The target is a staphylococcal single-stranded DNA-binding protein: MQRTQLEPFKNRKVIVTGVITAVDHKNKLDMSAPWKRNVRILLKHVSVSGIDVDHIWLYERERYFDRCRALIGEEVKFKAKVVPYVKARNGIYIENYGLERRTSIVSRAVYEHRNEEFEEKYYDYEMDNPFKEVME

The starting design was a 93-residue minibinder: HELSPEEKAIKKLILFALYFIKWVLKKMLRKTNKKLKKAKAKAKKEKEAKGEEYEPDEATDENPILDFLEDLKYLIEKSIELVKKMIAIVKAL

Predicted starting complex, target first:
Amino acid sequence: MQRTQLEPFKNRKVIVTGVITAVDHKNKLDMSAPWKRNVRILLKHVSVSGIDVDHIWLYERERYFDRCRALIGEEVKFKAKVVPYVKARNGIYIENYGLERRTSIVSRAVYEHRNEEFEEKYYDYEMDNPFKEVME
Amino acid sequence: HELSPEEKAIKKLILFALYFIKWVLKKMLRKTNKKLKKAKAKAKKEKEAKGEEYEPDEATDENPILDFLEDLKYLIEKSIELVKKMIAIVKAL
Repeated sequence: MQRTQLEPFKNRKVIVTGVITAVDHKNKLDMSAPWKRNVRILLKHVSVSGIDVDHIWLYERERYFDRCRALIGEEVKFKAKVVPYVKARNGIYIENYGLERRTSIVSRAVYEHRNEEFEEKYYDYEMDNPFKEVME
Repeated sequence: HELSPEEKAIKKLILFALYFIKWVLKKMLRKTNKKLKKAKAKAKKEKEAKGEEYEPDEATDENPILDFLEDLKYLIEKSIELVKKMIAIVKAL
């Protein structure tokens, strides 16, 4: 995927919006390796700092799989960095541009009303009696 | 066909083991969350000292400690979900 329109933003953080349309795994064998970027996320109707892009593929760690599947059909918003990479084809090197995500992928509404989430309030008092349910 | 007394005893032993595993996983999750909170506070302090914005997200790919802890948290949470499903299955026997 070539995005020459992104050259002015090279190495800068940009705001990305788009609609998640698909979430799947690149390789089912790598599902047990959560540090690998094995989750593919297809965004359509993408805007990168106001530049319209038809679609973008994101590659993410396993922890994003369920989260992003739940957001299919919704507009999401996040920050990403425009990163250059070199594509070699028949010995010719071409500079192209991709996106590296920098913030969590969340719905646009959540992003714009940002909530510093922590689940410390979800502290599980069941830890004080691990066998209560068996005894009942 | 109903479970025999021996099968009921085995069922209870299995449930005790599963509840113990769930308890251990929840304890590990608590410890991981505490480490995450500390690591996020450190990252926030470092960004503020540089005059940079800090995003209150759980993940920045530029911080391998946070990525590791978030991946660990995710694995523990999925393990807890699995144990809960196993408990429900065994209870239904």

The site had two contrasting parts. Along the binder's first helix, L15, F16, Y19, F20 and W23 covered a nonpolar patch formed by target M127, P130, F131 and V134. Acidic residues from a binder loop and from helices 2 and 3 met a basic region that included target R61, R63, R101 and R102. All structures and outcomes here were computed rather than measured, with each effect judged by comparing predicted interfaces.

Each step edited the baseline, meaning the best design so far. The first, R30Y/D67E, left predicted affinity about as it was. In helix 1, R30 had rested against target Y123, and the tyrosine extended that contact to target Y122 and Y125. In helix 3, E67 kept the salt bridge to target R63 and added one to R61. However, the pose shifted and binder W23 and K27 stopped packing against target M127, so gains and losses may have cancelled. Neither edit was kept.

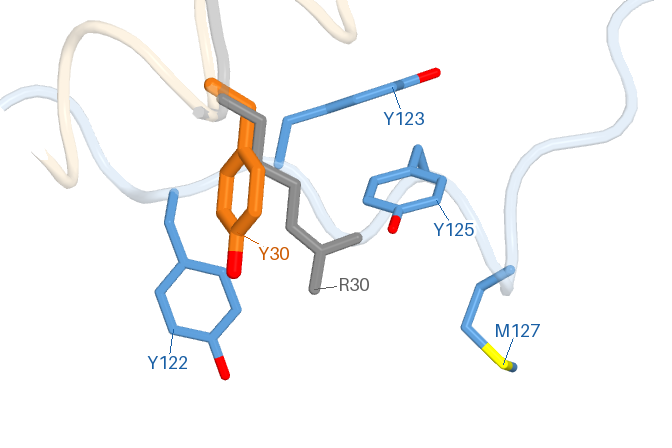
R30Y is shown with target Y122, Y123, Y125 and M127, with the old side chain gray, the new one orange and target residues blue. In every panel, a dashed line is a polar contact in that particular model; the description keeps to bonds found in a majority of the models.

Were the binder to take on L15M/Y19K, the second step predicted, binding would hardly change. L15 and Y19 had both touched target V134, and Y19 had hydrogen-bonded to target E133. M15 found no stable partner, and K19 only grazed target P130. The binder resettled with F16 and F20 against that proline, which perhaps compensated. The baseline stood.

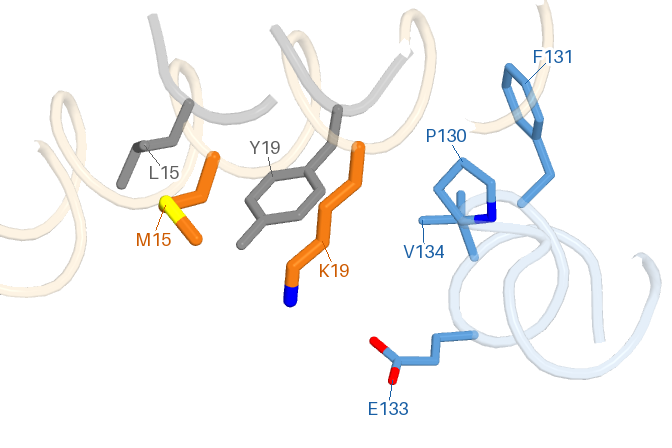
Y19K and L15M are shown with target P130, F131, E133 and V134.

With F16D/D71N/L75E/K78G made, binding was expected to be far poorer. F16 had packed against target F131 and V134, and L75 against target P34, while D71 had paired with target R61 and R63, and K78 with target D66. No reliable pose emerged. Putting charges on nonpolar contacts while removing salt bridges was a plausible cause, though no single edit could be blamed. All were dropped.

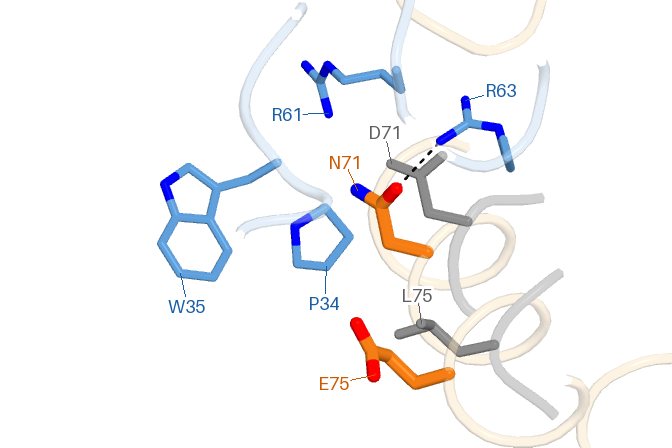
D71N and L75E are shown with target P34, W35, R61 and R63.

The fourth step, F16M/D57G/A59N/E62G, left modelled affinity essentially unchanged. M16 preserved the packing against target F131 and V134. In helix 2, G57 gave up a hydrogen bond to the backbone of target S104, N59 was as peripheral as the alanine, and G62 lost the salt bridge to target R102. The contacts did not explain why these losses cost so little. The starting design remained the baseline.

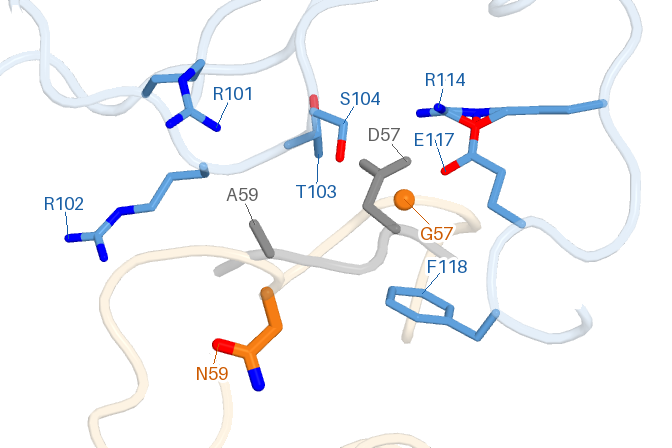
D57G and A59N are shown with target R101, R102, T103, S104, R114, E117 and F118.

Taking on E55D/D61K gave a large improvement in predicted binding. In the binder's loop, E55 had reached to target K79 and R114. The shorter aspartate instead hydrogen-bonded to both the side chain and backbone of target S104, and nearby binder D57 gained a hydrogen bond to target Y64.

In helix 2, D61 had paired with target R101 but sat near the like charge of target E60. K61 packed along target R101 and R102 and hydrogen-bonded to the R101 backbone, despite the positive charges of target R37 and R101. The new hydrogen bonds may have outweighed the lost salt bridges. Both edits entered the baseline.

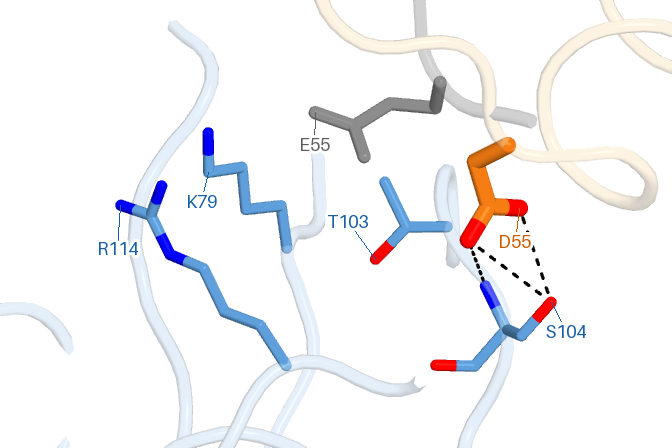
E55D is shown with target K79, T103, S104 and R114.

If L29A/R30K/K40A/D55E was made, binding was predicted to be much poorer. In helix 1, A29 packed against target Y125, K30 stayed marginal, and A40 traded a salt bridge with target E120 for contact with F118 and Y122. E55 returned to target K79 and R114, abandoning S104, and binder D57 lost target Y64. This suggested that side-chain length mattered at position 55, although the other edits may have contributed. The set was discarded.

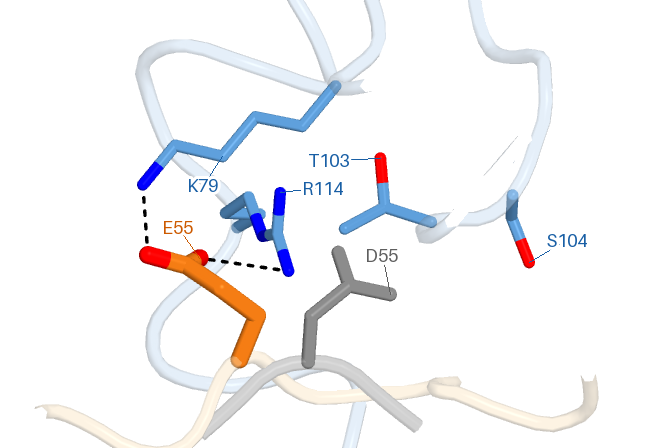
D55E is shown with target K79, T103, S104 and R114.

The seventh step, K26F/K44L/E62L/Y74K, sharply weakened predicted affinity and was not kept. Binder K26 and K44 had lacked stable contacts in the baseline, and binder E62 had only brushed target R102, but Y74 had packed against target E62 and R63. Replacing that ring with a positive charge beside an arginine was one possible cause, though the variant could not be placed with confidence.

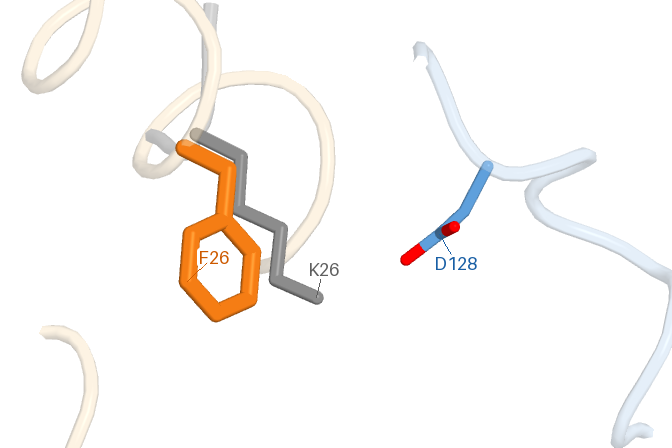
K26F is shown with target D128, with the variant laid onto the baseline's pose.

Had the binder taken on K22L/L29Y/K61R/D71L, the computed result would have been a heavy loss of binding. The leucines removed charges that had paired K22 with target E133 and D71 with target R61 and R63. L29 had only skimmed target Y125, whereas K61 had held the backbone of target R101. The missing salt bridges were reasonable suspects, but there was no trustworthy pose to inspect. The baseline was retained.

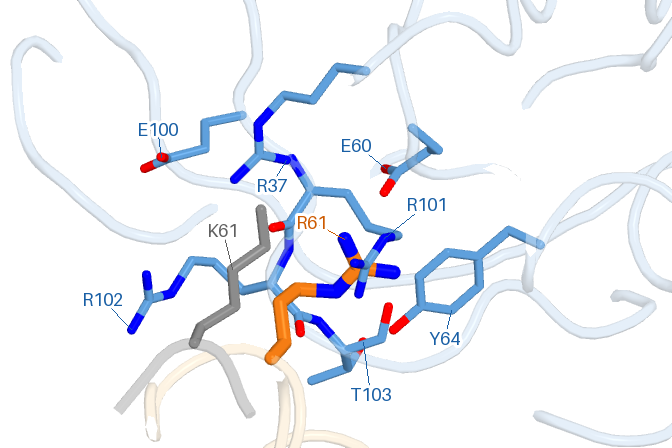
K61R is overlaid on the baseline's pose among target R37, E60, Y64, E100, R101, R102 and T103.

With K37W/D55Y made, binding was likely to be far poorer, according to the prediction. In helix 1, position 37 moved from target Y122 to K121. Y55 lay against target K79 without the aspartate's hydrogen bonds to S104, and binder D57 again lost target Y64. A bulky ring seemed no better suited than glutamate to this spot, and neither edit was carried forward.

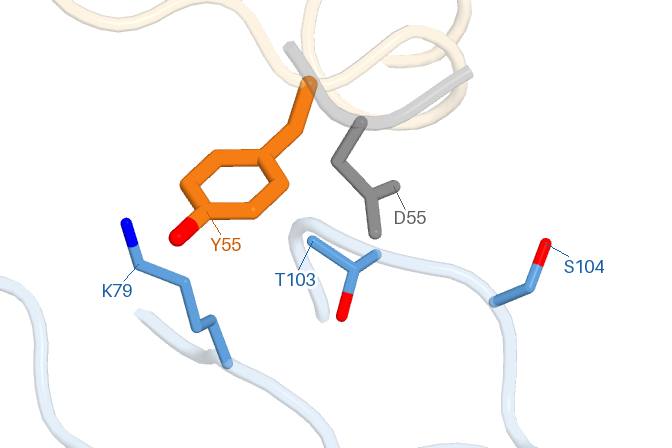
D55Y is shown with target K79, T103 and S104.

The tenth step, F16M/K61D, greatly weakened modelled affinity and gave no dependable pose. F16 had packed against target F131, and K61 against target R101 and R102. Because M16 had been tolerated in the fourth step, suspicion fell on K61D. Yet the starting design had docked with D61, so any penalty probably depended on its surroundings, perhaps including binder D55. Both edits were dropped.

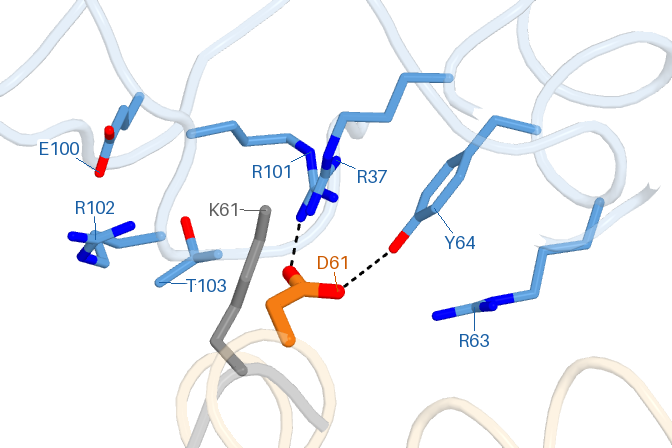
K61D is shown with target R37, R63, Y64, E100, R101, R102 and T103.

Were the binder to adopt Y19F/E58G/K73I/Y74T, the next prediction indicated, it would suffer a large loss of binding. The edits removed the Y19 hydroxyl that had bonded to target E133, the salt bridges from E58 to target K13 and from K73 to target E120, and the Y74 ring beside target R63. The binder's placement became uncertain, and the losses could not be separated. The baseline stayed.

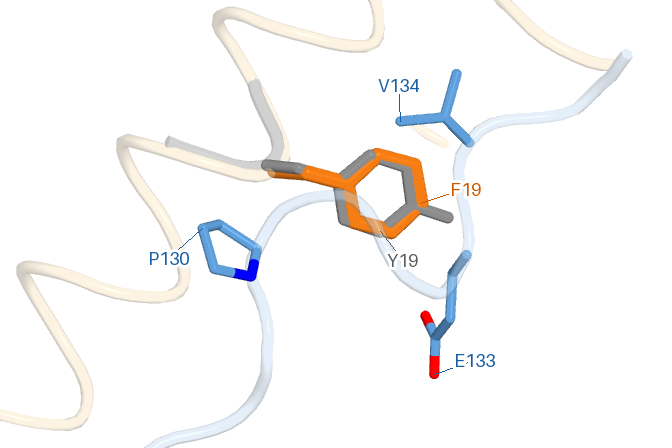
Y19F is overlaid on the baseline's pose beside target P130, E133 and V134.

If T32V/E48Y/E62D/L66M was made, binding was expected to be better. Binder positions 32, 48 and 66 had no lasting contact with the target before or after. In helix 2, E62 had only grazed target R102, whereas D62 formed a salt bridge with it. That was the most visible explanation, although indirect effects of the other edits remained possible. Binder K12 and K37 lost contact with target E136 and Y122, respectively. All four edits joined the baseline.

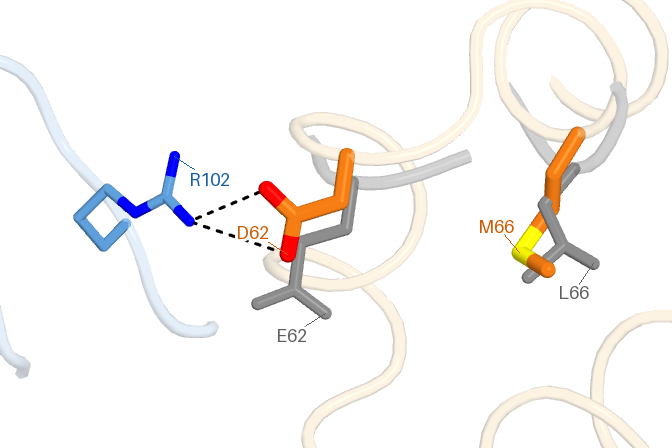
E62D and L66M are shown with target R102.

The thirteenth step, F16L/D55E/K61F/D67E, weakened predicted affinity severely. L16 still met the nonpolar patch, and E67 still paired with target R61 and R63. F61 kept the packing against target R101 and R102 but lost the backbone hydrogen bond, which its ring could not donate. E55 once more left target S104, and binder D57 lost target Y64 and R67. Disruption of this polar network was the likeliest cause, and the edits were discarded.

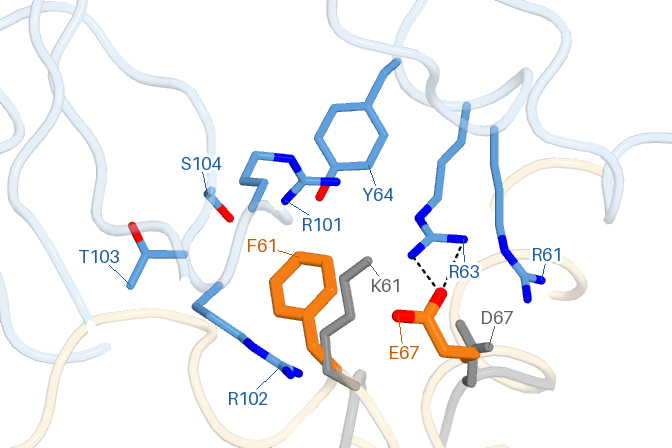
K61F and D67E are shown with target R61, R63, Y64, R101, R102, T103 and S104.

Taking on L15M/F20M/E53R/D71E produced a large computed loss of binding, with no credible pose. L15 had been peripheral, but F20 had packed against target F131, loop residue E53 had paired with target R114, and D71 with target R61 and R63. An arginine at position 53 might have repelled R114, while the lost ring or the longer acid might have spoiled the fit. None was kept.

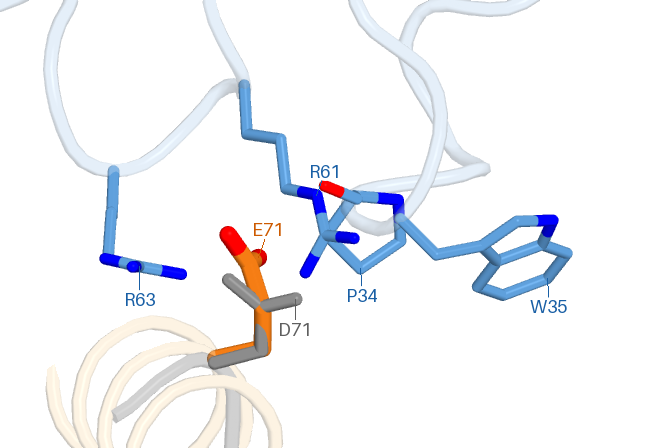
D71E is overlaid on the baseline's pose near target P34, W35, R61 and R63.

With K26I/L29K/E70K/E77K made, binding was predicted to be far poorer. I26 exchanged a salt bridge to target E126 for packing against M127, K29 and K77 had no stable partners, and K70 put a positive charge against target R63. The pose shifted, and binder D55, though unedited, lost its hydrogen bonds to target S104. Edits elsewhere had apparently dislodged the loop. The baseline was unchanged.

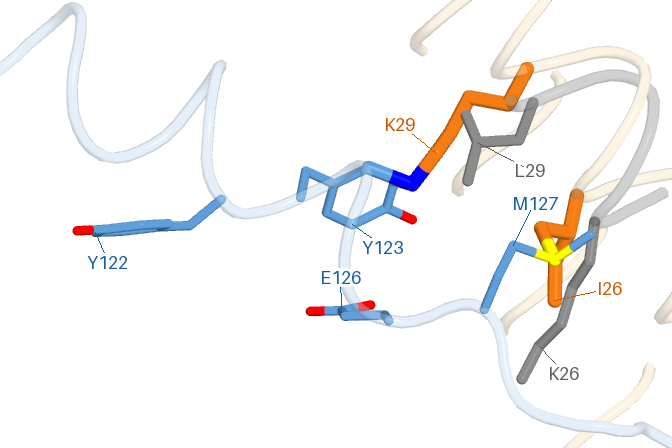
K26I and L29K are shown with target Y122, Y123, E126 and M127.

The sixteenth step, Y19V/M28I/K84E/A92S, improved predicted affinity. Y19 had hydrogen-bonded to target E133 and packed against E133 and V134. The smaller valine sat against target P130, F131 and V134, and binder K91 gained contact with E133. Binder positions 28, 84 and 92 had no stable target contacts in either design. A closer fit to the nonpolar patch was therefore plausible, though Y19V was never tested alone. All four edits were kept.

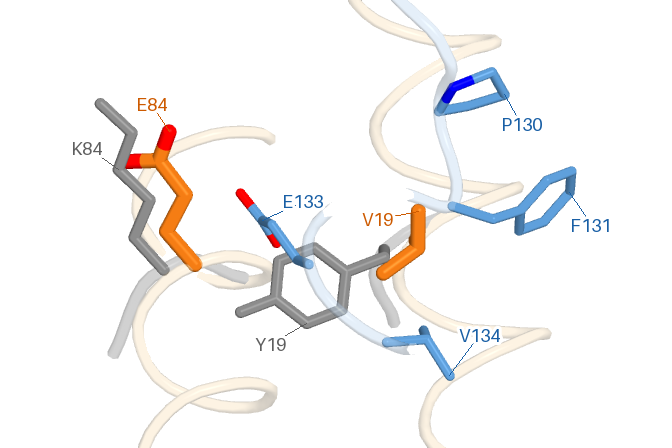
Y19V and K84E are shown with target P130, F131, E133 and V134.

That design was the best overall, with a confidently modelled interface and far better predicted binding than the start. It carried Y19V/M28I/T32V/E48Y/E55D/D61K/E62D/L66M/K84E/A92S.

Its sequence was: HELSPEEKAIKKLILFALVFIKWVLKKILRKVNKKLKKAKAKAKKEKYAKGEEYDPDEATKDNPIMDFLEDLKYLIEKSIELVEKMIAIVKSL

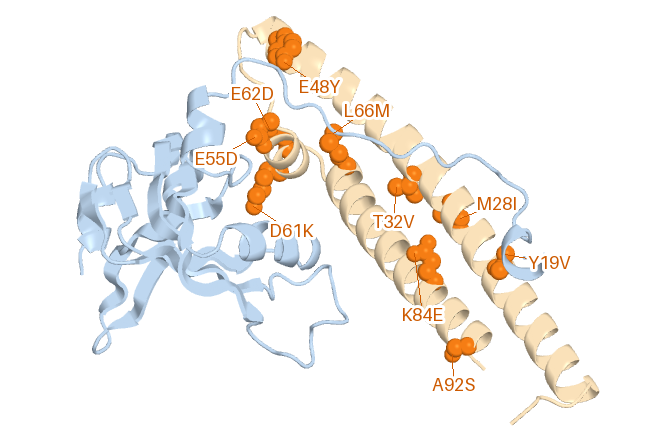
The whole final complex is shown with the target pale blue, the binder pale orange and the side chains that differ from the start as orange spheres.

For this target, the predictions favored a closely fitted polar segment in the binder's loop and second helix. That meant a short acid at position 55 to hydrogen-bond with target S104, lysine at 61 to reach the backbone of target R101, and aspartate at 62 to pair with target R102. Binder D57 supported these through target Y64 and R67, and E58 through target K13 and R102.

On helix 1, they favored nonpolar side chains at 16, 19, 20 and 23, with a compact one at 19, over target M127, P130, F131 and V134. On helix 3, the best designs retained acids at 67 and 71 for target R61 and R63, tyrosine at 74 against target E62 and R63, leucine at 75 on target P34, and lysine at 78 for target D66.

The predictions disfavored designs with a longer side chain at binder position 55, a replacement for lysine at 61 or aspartate at 71, no ring at 74, or new positive charges facing target R63 or R114. Because the edits always came in groups, these preferences were inferred from combinations, and the most consistent was to preserve the hydrogen bonds between binder D55 and target S104.